Reading an antibody interface on a DUF3768 protein, one mutant at a time

Our target is a DUF3768 domain-containing protein from Brevundimonas, and the binder is an antibody Fv. Structures and rankings alike come from a prediction model's view of the interface; nothing here has been tested at the bench.

Target: MSDDRRARICALNDQLRCNHIGGRIVLTPGVVDRGQAFLLTALDAIRRFDEFNEGCDPYGERDFGAITIGSDRLFWKIDYYDQSLTSAAVDPAEETGCVRVMTVMLAAEY

Starting design, VH then VL: VH: EVQLVQSGAEVKKPGESLKISCKGSGYTFTYYFIGWVRQMPGKGLEWMGIIDPEDSDTRYSPSFQGQVTISADKSISTAYLQWSSLKASDTAMYYCARFAGRNITWGLDIWGQGTMVTVSS VL: DIQMTQSPSTLSASVGDRVTITCRASQSVISYIAWYQQRPGKAPKLLIYKAYNLQSGVPSRFSGSGSGTEFTLTISSLQPDDFATYYCQHSSILSPQVTFGQGTKVEIK

Backbone model:
């Protein structure tokens, strides 16, 4: 991927991850069942996540991470859908035609 | 029409080199990863590796690291698989395929027709 | 690192049967599971991506389910065109890896 396209993808992913803007946030039942305090703690940990390196982010898109809240391990993942939500977006560097969805899940729910 | 078209069947002798091709059309070639899959006669599918055609970032399955070279020429929308010295055990069908989305989590939605490589004395 | 094991290796079935094929991961995985159909002499065809999602143009008799270590492809009513070999495939984005199951051949009874 070109450096310019990668930078745009990362900026859009960070905007969703950190500011909850430019996409949708979806919670799995396990996360919902843990209650509001747990959710706010998890979202704050996701906002502060910074372990983007070759081992954890091999394509440099800043679209995935693992966090731990107490004894619970969670994953967060941003996926790039087309407008119909039925296929992948053609170009995730373009806001038009791309629906970003960040899913927050327990590792056990996967 | 979105498609991947592979080069024709090859009959080779041990020790010869070979480079087979996979040409994409009907879509923006550099937007999608290309993967290579081996299928030995009567056997299952084996992952070989992946390339991002835009920057040639290439990742190999451990079983194939050092055994083959994956490359691309984005100016002609073509990916390649090559051997410097073929072995009889390289006799197999080789497929190229495209991941449906920007990363490898979307499945392989478009497959080439396959290239049969036969290596025998 | 992750191994995918399909069961059964071969099954015999009749048109109209409900068929279930299982793919088991060697450790718990995110539901980045795809399923493919391969007819003899043909390239594989994507059926299901991300464990549950039907690829465009695939008949609705195909469905995916499962989580953790066990994922299932179901054919609700087997049709003549469904006699083929089926493969599961897992994608890991960490140290990116792709792993295929060994395949399940569905044969006419």
């Amino acid at each position: 991927m070109s450096d310019d396209r990668r930078a745009r993808i990362c900026a859009l992913n960070d905007q969703l991850r950190c500011n909850h803007i430019g996409g949708r946030i979806v919670l799995t039942p396990g996360v919902v069942d843990r209650g509001q305090a747990f959710l706010l703690t998890a979202l704050d940990a996701i906002r502060r996540f910074d372990e983007f390196n070759e081992g954890c982010d091999p394509y440099g898109e800043r679209d995935f991470g693992a966090i731990t809240i107490g004894s619970d391990r969670l994953f967060w993942k941003i996926d790039y859908y087309d407008q119909s939500l039925t296929s992948a977006a053609v170009d995730p560097a373009e806001e038009t035609g791309c629906v970003r969805v960040m899913t927050v899940m327990l590792a056990a729910e996967y | 029409e979105v498609q991947l078209v592979q080069s024709g069947a090859e009959v080779k002798k041990p020790g010869e080199s070979l480079k087979i091709s996979c040409k994409g059309s009907g879509y923006t070639f550099t937007y999608y990863f290309i993967g290579w899959v081996r299928q030995m006669p009567g056997k299952g599918l084996e992952w070989m590796g992946i390339i991002d055609p835009e920057d040639s970032d290439t990742r190999y399955s451990p079983s194939f690291q050092g055994q083959v070279t994956i490359s691309a020429d984005k100016s002609i929308s073509t990916a390649y698989l090559q051997w410097s010295s073929l072995k009889a055990s390289d006799t197999a069908m080789y497929y190229c395929a495209r991941f449906a989305g920007r990363n490898i989590t979307w499945g392989l939605d478009i497959w080439g027709q396959g290239t049969m490589v036969t290596v025998s004395s | 690192d992750i191994q995918m094991t399909q069961s059964p290796s071969t099954l015999s079935a009749s048109v109209g049967d409900r068929v279930t094929i299982t793919c088991r991961a060697s450790q718990s995985v995110i539901s980045y599971i795809a399923w493919y159909q391969q007819r003899p002499g043909k390239a594989p065809k994507l059926l299901i991506y991300k464990a549950y999602n039907l690829q465009s143009g695939v008949p609705s008799r195909f469905s995916g389910s499962g989580s953790g270590t066990e994922f299932t492809l179901t054919i609700s009513s087997l049709q003549p065109d469904d006699f083929a070999t089926y493969y599961c495939q897992h994608s890991s984005i960490l140290s990116p890896q792709v792993t295929f199951g060994q395949g399940t051949k569905v044969e006419i009874k």

Residues are numbered sequentially along each chain. In the starting pose, VH covers the target's Arg5 and Arg6, the loop around Tyr59, and the stretch from Ser87 to Pro92. Asp55 in CDR-H2 forms a salt bridge with target Arg6, Arg59 pairs with target Glu54, and in CDR-H3 Arg102 pairs with target Glu61 while Trp106 lies against Tyr81, Ser87 and Ala88. VL brings Ile30 of CDR-L1 to a greasy patch of Phe64, Phe75 and Tyr110, Lys50 to Asp79, and Pro96 of CDR-L3 to Pro58 and Tyr59. This is our first working design.

The first mutant combines VH E54Y/W106D with VL A51D. It ranks far worse, so the working design stays. Glu54 in CDR-H2 had touched target Met1 and Ser2, Trp106 had covered Tyr81, Ser87 and Ala88, and VL Ala51 had no steady contact. The model finds no placement it trusts for the new side chains. Swapping a broad aromatic for a small charged group may contribute, but three replacements came together.

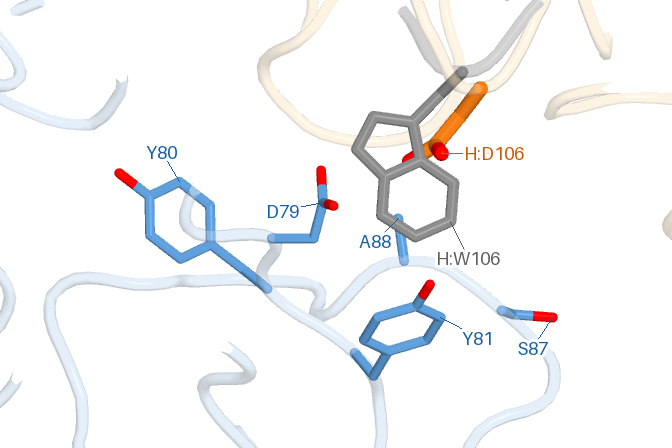
VH W106D laid onto the earlier design's pose, with the old side chain gray, the new one orange, and target Asp79, Tyr80, Tyr81, Ser87 and Ala88 blue. Here and below, any dashes link polar atoms that lie close in one sampled model; the text follows the consensus of the predictions, so the two can differ.

Next comes a single replacement in CDR-H3, VH T105H. This mutant ranks worse and is set aside. Thr105 was only grazing target Asp79; His105 instead makes slight contact with Tyr59 and Lys77. Elsewhere, VH Arg102 loses its packing on Tyr80 and VL Ile93 loses Lys77. Those small losses fit the direction of the result, though they don't prove its cause.

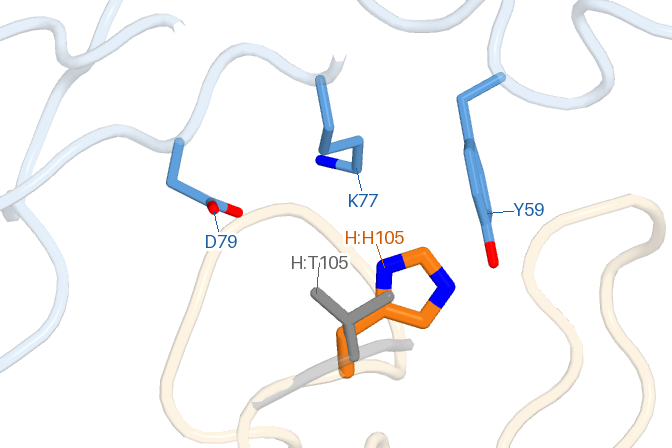
VH T105H beside target Tyr59, Lys77 and Asp79.

In CDR-H2 we now try VH D57V. The mutant ranks far worse, and Asp57 returns. That aspartate had only light contact with target Pro58 and Tyr59, and the valine has no reliable predicted position. The replacement removes a negative charge, but the contacts seen so far don't account for so large a drop.

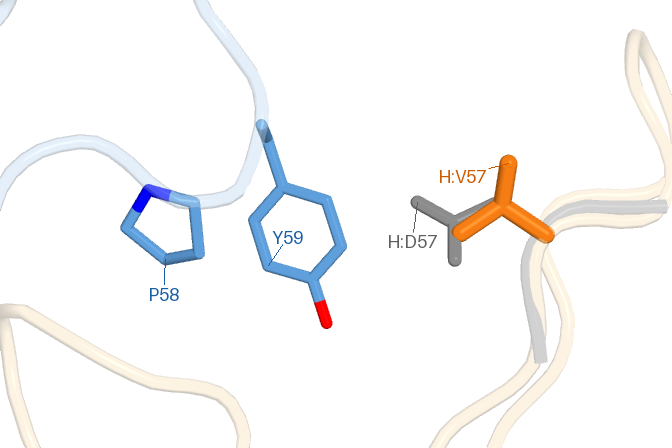
VH D57V laid onto the earlier design's pose, near target Pro58 and Tyr59.

Three positions earlier in the same loop sits the next replacement, VH E54N, made alone. It ranks far worse; Glu54 stays. The glutamate had rested on target Met1 and Ser2, whereas the model cannot place the asparagine interface with confidence. One plausible reason is the lost negative charge, since this side of the target carries Arg5 and Arg6.

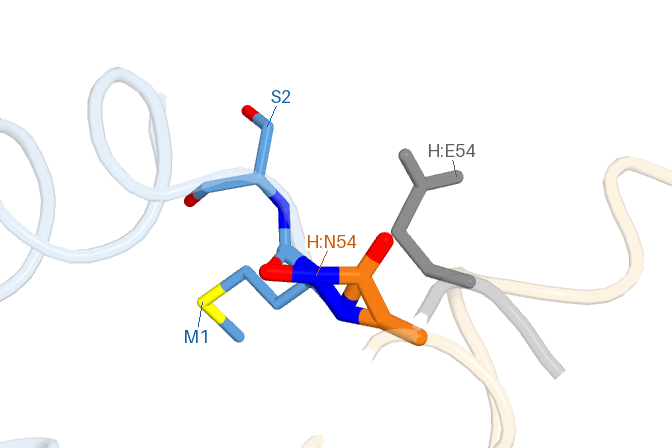
VH E54N beside target Met1 and Ser2.

The following mutant joins VH E54K to VL I30P/Y49F. It also ranks far worse, and none of the three is kept. Lysine reverses the charge at position 54. In VL, Ile30 had packed on target Phe64, Phe75 and Tyr110, and the side chain of Tyr49, a framework residue, had hydrogen-bonded to the backbone of Thr86. Phenylalanine lacks the hydroxyl needed for such a bond. The new pose is too uncertain to share out the blame.

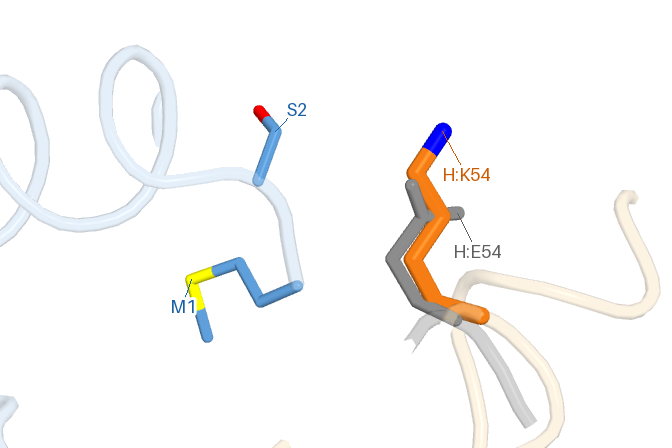
VH E54K beside target Met1 and Ser2.

Now three VH replacements arrive together: E54Y/R102Y/T105H. The mutant ranks worse, and we keep the working design. Arg102 had the most to lose, with its salt bridge to target Glu61 and its packing on Met1, Tyr80 and Pro92. Tyrosine has no positive charge to restore that pairing. Still, the replacements aren't separated, and their modelled positions are unreliable.

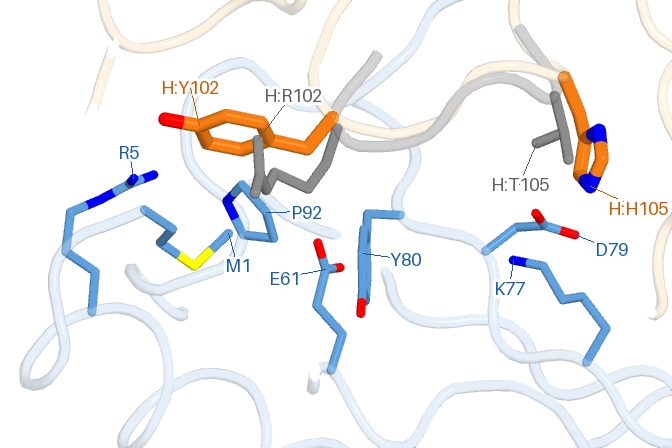
VH R102Y and T105H laid onto the earlier design's pose, with target Met1, Arg5, Glu61, Lys77, Asp79, Tyr80 and Pro92.

VH N103I tests one CDR-H3 position by itself. It ranks far worse, so Asn103 remains. The asparagine had hydrogen-bonded to target Asp63; isoleucine's hydrocarbon side chain cannot. Losing that polar partner is a likely part of the problem, although the model offers no dependable pose for the mutant.

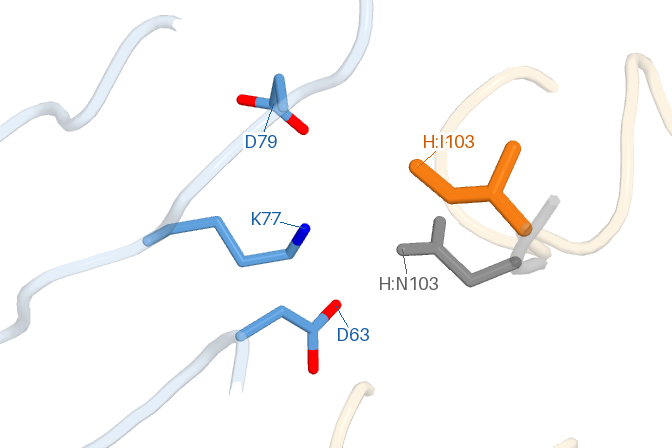
VH N103I laid onto the earlier design's pose, near target Asp63, Lys77 and Asp79.

The next mutant carries VH T105H with VL S31G/I93P. It ranks better and becomes the working design, with all three replacements carried forward. His105 still only grazes target Asp79. Gly31 gives up Ser31's hydrogen bonds and packing at Tyr110, while Pro93 keeps Phe64 but drops Lys77. Meanwhile the pose shifts: VH Asp52 trades a hydrogen bond to Met1's backbone for a salt bridge with Arg6, Asp57 now reaches Arg6, and Ile50 reaches Tyr59. VH Phe33 loses Tyr59, and Glu54 loses Met1. Better charge pairing around Arg6 may help. T105H alone ranked worse earlier, so this gain belongs to the combination.

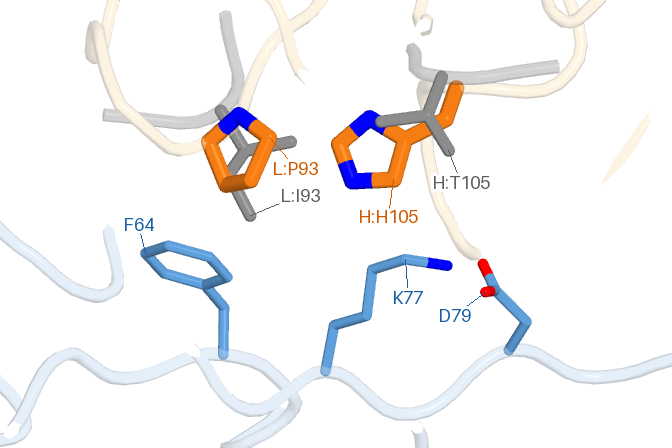
VL I93P and VH T105H beside target Phe64, Lys77 and Asp79.

On this new background we test VH Y31S/R59F/N103G. The mutant ranks worse and goes no further. Ser31 swaps contacts with target Arg5 and Asp91 for one with target Glu54. Arg59 had bridged that same glutamate and bonded to Pro58's backbone; Phe59 makes no steady contact. Gly103 likewise loses the hydrogen bonds to Asp63 and to the backbone of Ile78 and Tyr80. Lost polar partners could explain the drop, but the whole pose differs and no single replacement can be blamed.

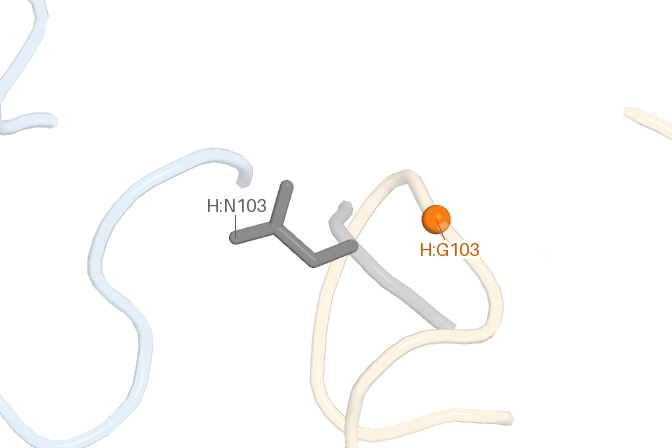
VH N103G, with the old binder laid onto the new pose and no target residue close enough to be drawn.

Another VH triple follows, Y31E/E54S/W106D. It ranks far worse, leaving the working design unchanged. Tyr31 had packed on target Arg5 and Asp91, Glu54 had come just within reach of Arg5, and Trp106 had again covered Tyr81, Ser87 and Ala88. Aspartate offers far less surface than tryptophan, a reasonable suspicion here, but the mutant's pose is untrustworthy and the effects are pooled.

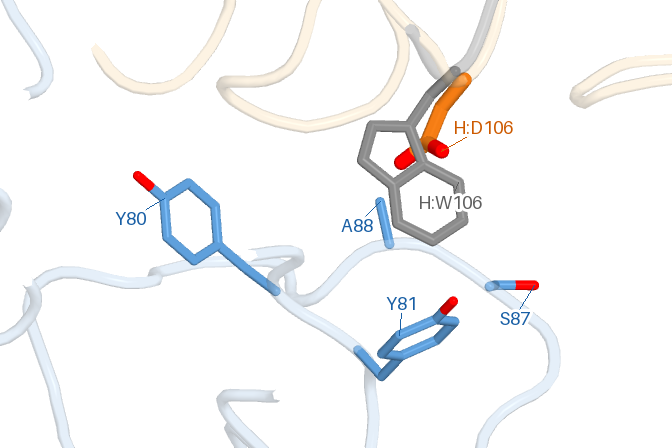
VH W106D laid onto the earlier design's pose, with target Tyr80, Tyr81, Ser87 and Ala88.

VH Y31P/F33I/A100P comes next. This mutant ranks far worse and is dropped. Pro31 merely brushes Arg5 and Val90, and Ile33 loses the light contacts Phe33 had with Arg6, Tyr59 and Glu61. Pro100 does pack on Ala88, while His105 gains Lys77 and Trp106 gains Asp79. Against that, Asp57 loses Arg6, Asn103 loses Asp63, and VL Ser28 loses its bond to Tyr110's backbone. The lost polar contacts may outweigh the gains.

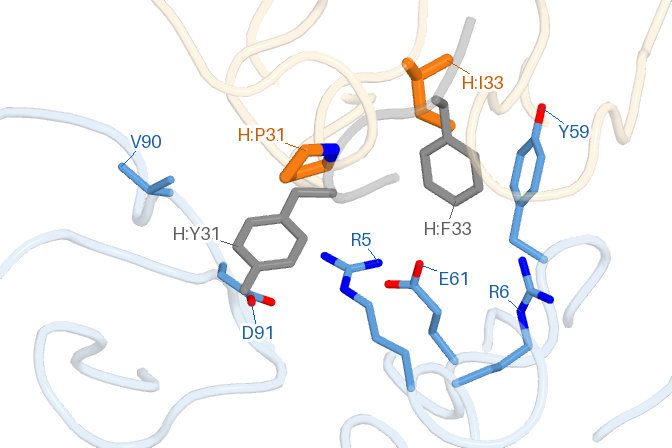
VH Y31P and F33I beside target Arg5, Arg6, Tyr59, Glu61, Val90 and Asp91.

A gentler replacement at the tryptophan is VH W106F, on its own. It ranks far worse, and Trp106 stays. Phenylalanine is still aromatic, but smaller, so it probably covers less of Tyr81, Ser87 and Ala88. The model gives no firm pose to check that against.

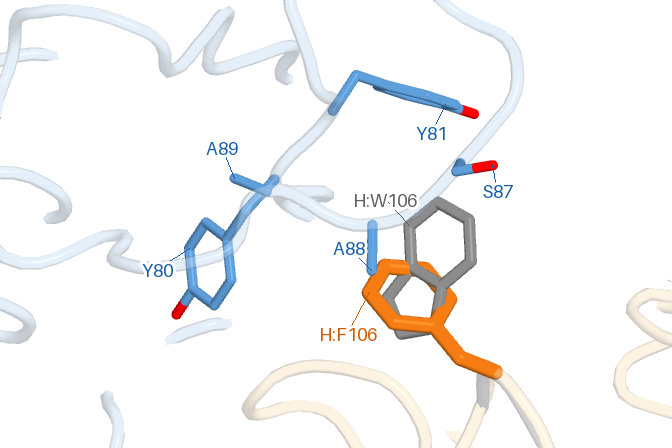
VH W106F laid onto the earlier design's pose, with target Tyr80, Tyr81, Ser87, Ala88 and Ala89.

Our next mutant pairs VH D57S/I104V with VL Y49M. It ranks far worse, and the earlier residues are retained. Asp57 now had a salt bridge with target Arg6, which uncharged serine cannot form. Ile104 had packed on Tyr59, and Tyr49 had bonded to Thr86's backbone, something methionine's side chain is poorly suited to do. Any of these could matter; the combination doesn't say which.

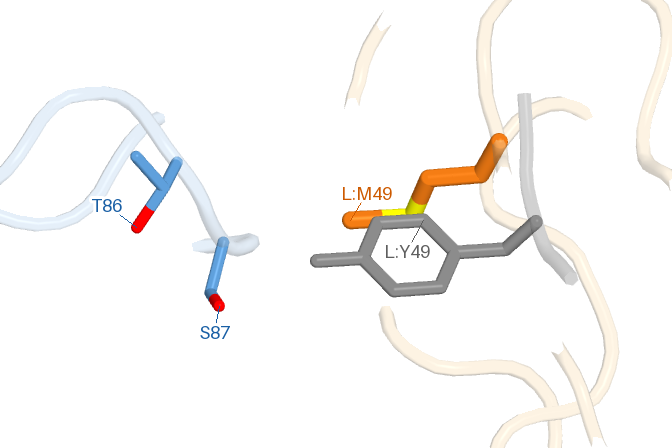
VL Y49M beside target Thr86 and Ser87.

VL P96L changes a single CDR-L3 residue. The mutant ranks far worse, so Pro96 remains. It had packed on target Pro58 and hydrogen-bonded through its own backbone to Tyr59. Leu96 packs on Tyr110 instead, in a different overall pose. Leucine is just as greasy, so the trouble more likely lies in the lost placement than in polarity.

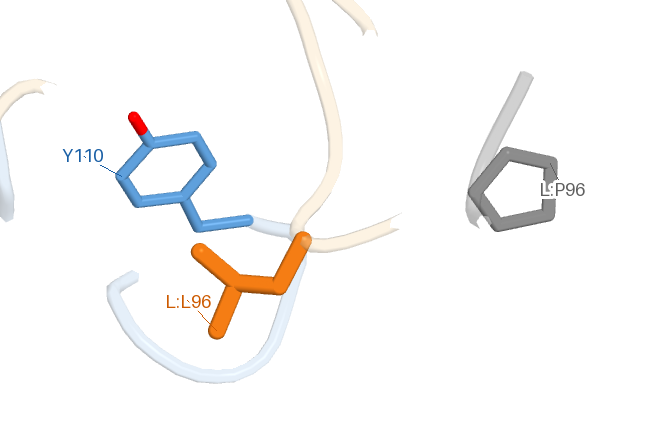
VL P96L, with the old binder laid onto the new pose, near target Tyr110.

In CDR-L1 we make VL I30L. It ranks better and is the new working design. Leu30 keeps Phe64 and Tyr110 and exchanges Met105 for Phe75. Around it, VH Phe33 regains Tyr59 and His105 both packs on and hydrogen-bonds to Lys77, while Asp57 loses packing on Arg6 and VL Tyr32 loses a bond to Lys77. The differently branched leucine seems to suit this aromatic patch, and here the replacement stands alone.

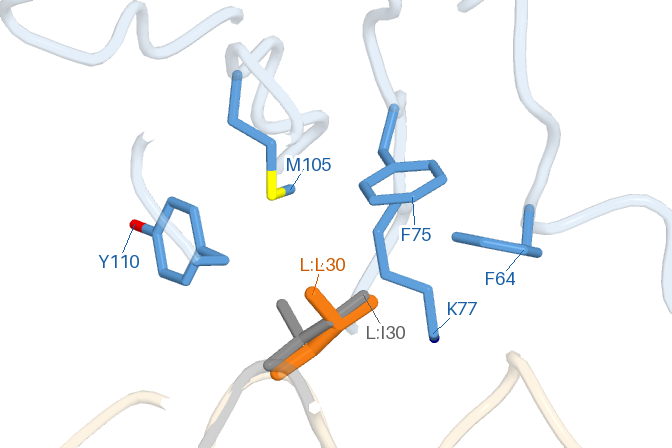
VL I30L beside target Phe64, Phe75, Lys77, Met105 and Tyr110.

The following mutant combines VH A100W/N103V with VL L30I. It ranks far worse, and Leu30 stays. L30I only restores the previous residue, so the size of the fall points toward the VH pair. Valine cannot keep Asn103's hydrogen bond to Asp63, and tryptophan is a bulky arrival where Ala100 barely met Ala88. Which matters more is unresolved, as the pose is not reliable.

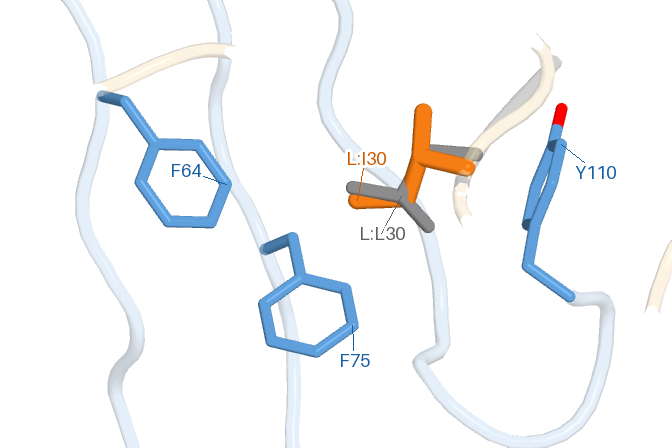
VL L30I laid onto the earlier design's pose, with target Phe64, Phe75 and Tyr110.

Then there is VH Y32Q in CDR-H1. This mutant ranks about the same, and the working design is left as it is. Tyr32 was only skimming target Val90, and Gln32 has no steady contact at all. With so little at stake there, a flat result makes sense.

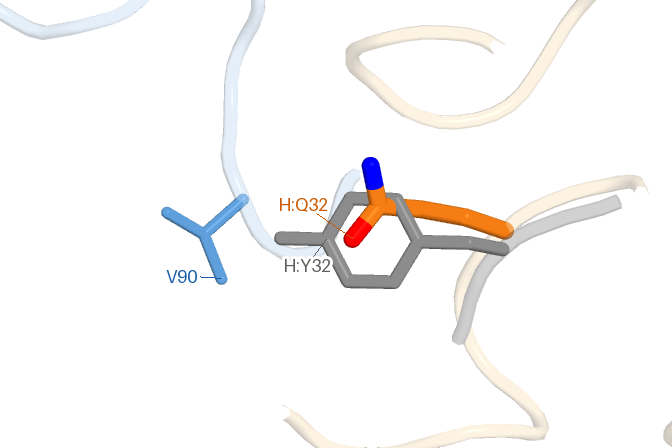
VH Y32Q beside target Val90.

The overall best is therefore the design carrying VH T105H and VL I30L/S31G/I93P. It ranks far better than the start, with moderate confidence in its predicted interface.

Best design, VH then VL: VH: EVQLVQSGAEVKKPGESLKISCKGSGYTFTYYFIGWVRQMPGKGLEWMGIIDPEDSDTRYSPSFQGQVTISADKSISTAYLQWSSLKASDTAMYYCARFAGRNIHWGLDIWGQGTMVTVSS VL: DIQMTQSPSTLSASVGDRVTITCRASQSVLGYIAWYQQRPGKAPKLLIYKAYNLQSGVPSRFSGSGSGTEFTLTISSLQPDDFATYYCQHSSPLSPQVTFGQGTKVEIK

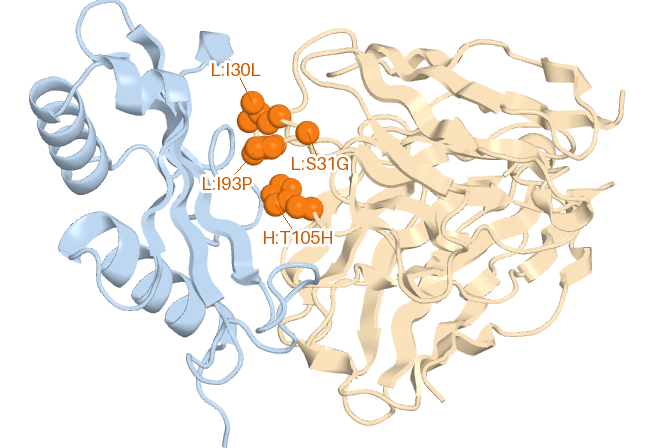
The whole final complex, with the target pale blue, the binder pale orange, and the side chains that differ from the start shown as orange spheres.

What does this target want from a binder? The predictions favor negative charge in CDR-H2 facing Arg5 and Arg6. Replacing VH Glu54 or Asp57 alone ranks far worse, and no mutant that changes either one does better. In the best design Asp52, Asp55 and Asp57 all pair with Arg6, and Glu54 with Arg5.

In CDR-H3, they favor a full tryptophan at 106 against Tyr81, Ser87 and Ala88, and a polar asparagine at 103 for Asp63. Avoid shrinking the first or making the second greasy. Arg102 and Arg59 look valuable for target Glu61 and Glu54, but they were changed only in company. His105 depends on context: poor alone at first, acceptable within the better combination.

On VL, keep Pro96 by Pro58 and Tyr59, and prefer leucine at 30 for the Phe64, Phe75 and Tyr110 patch. Tyr49, bonded to Thr86's backbone, seems worth keeping, though it was never tested alone. VH Tyr32 looks like a place with room to vary.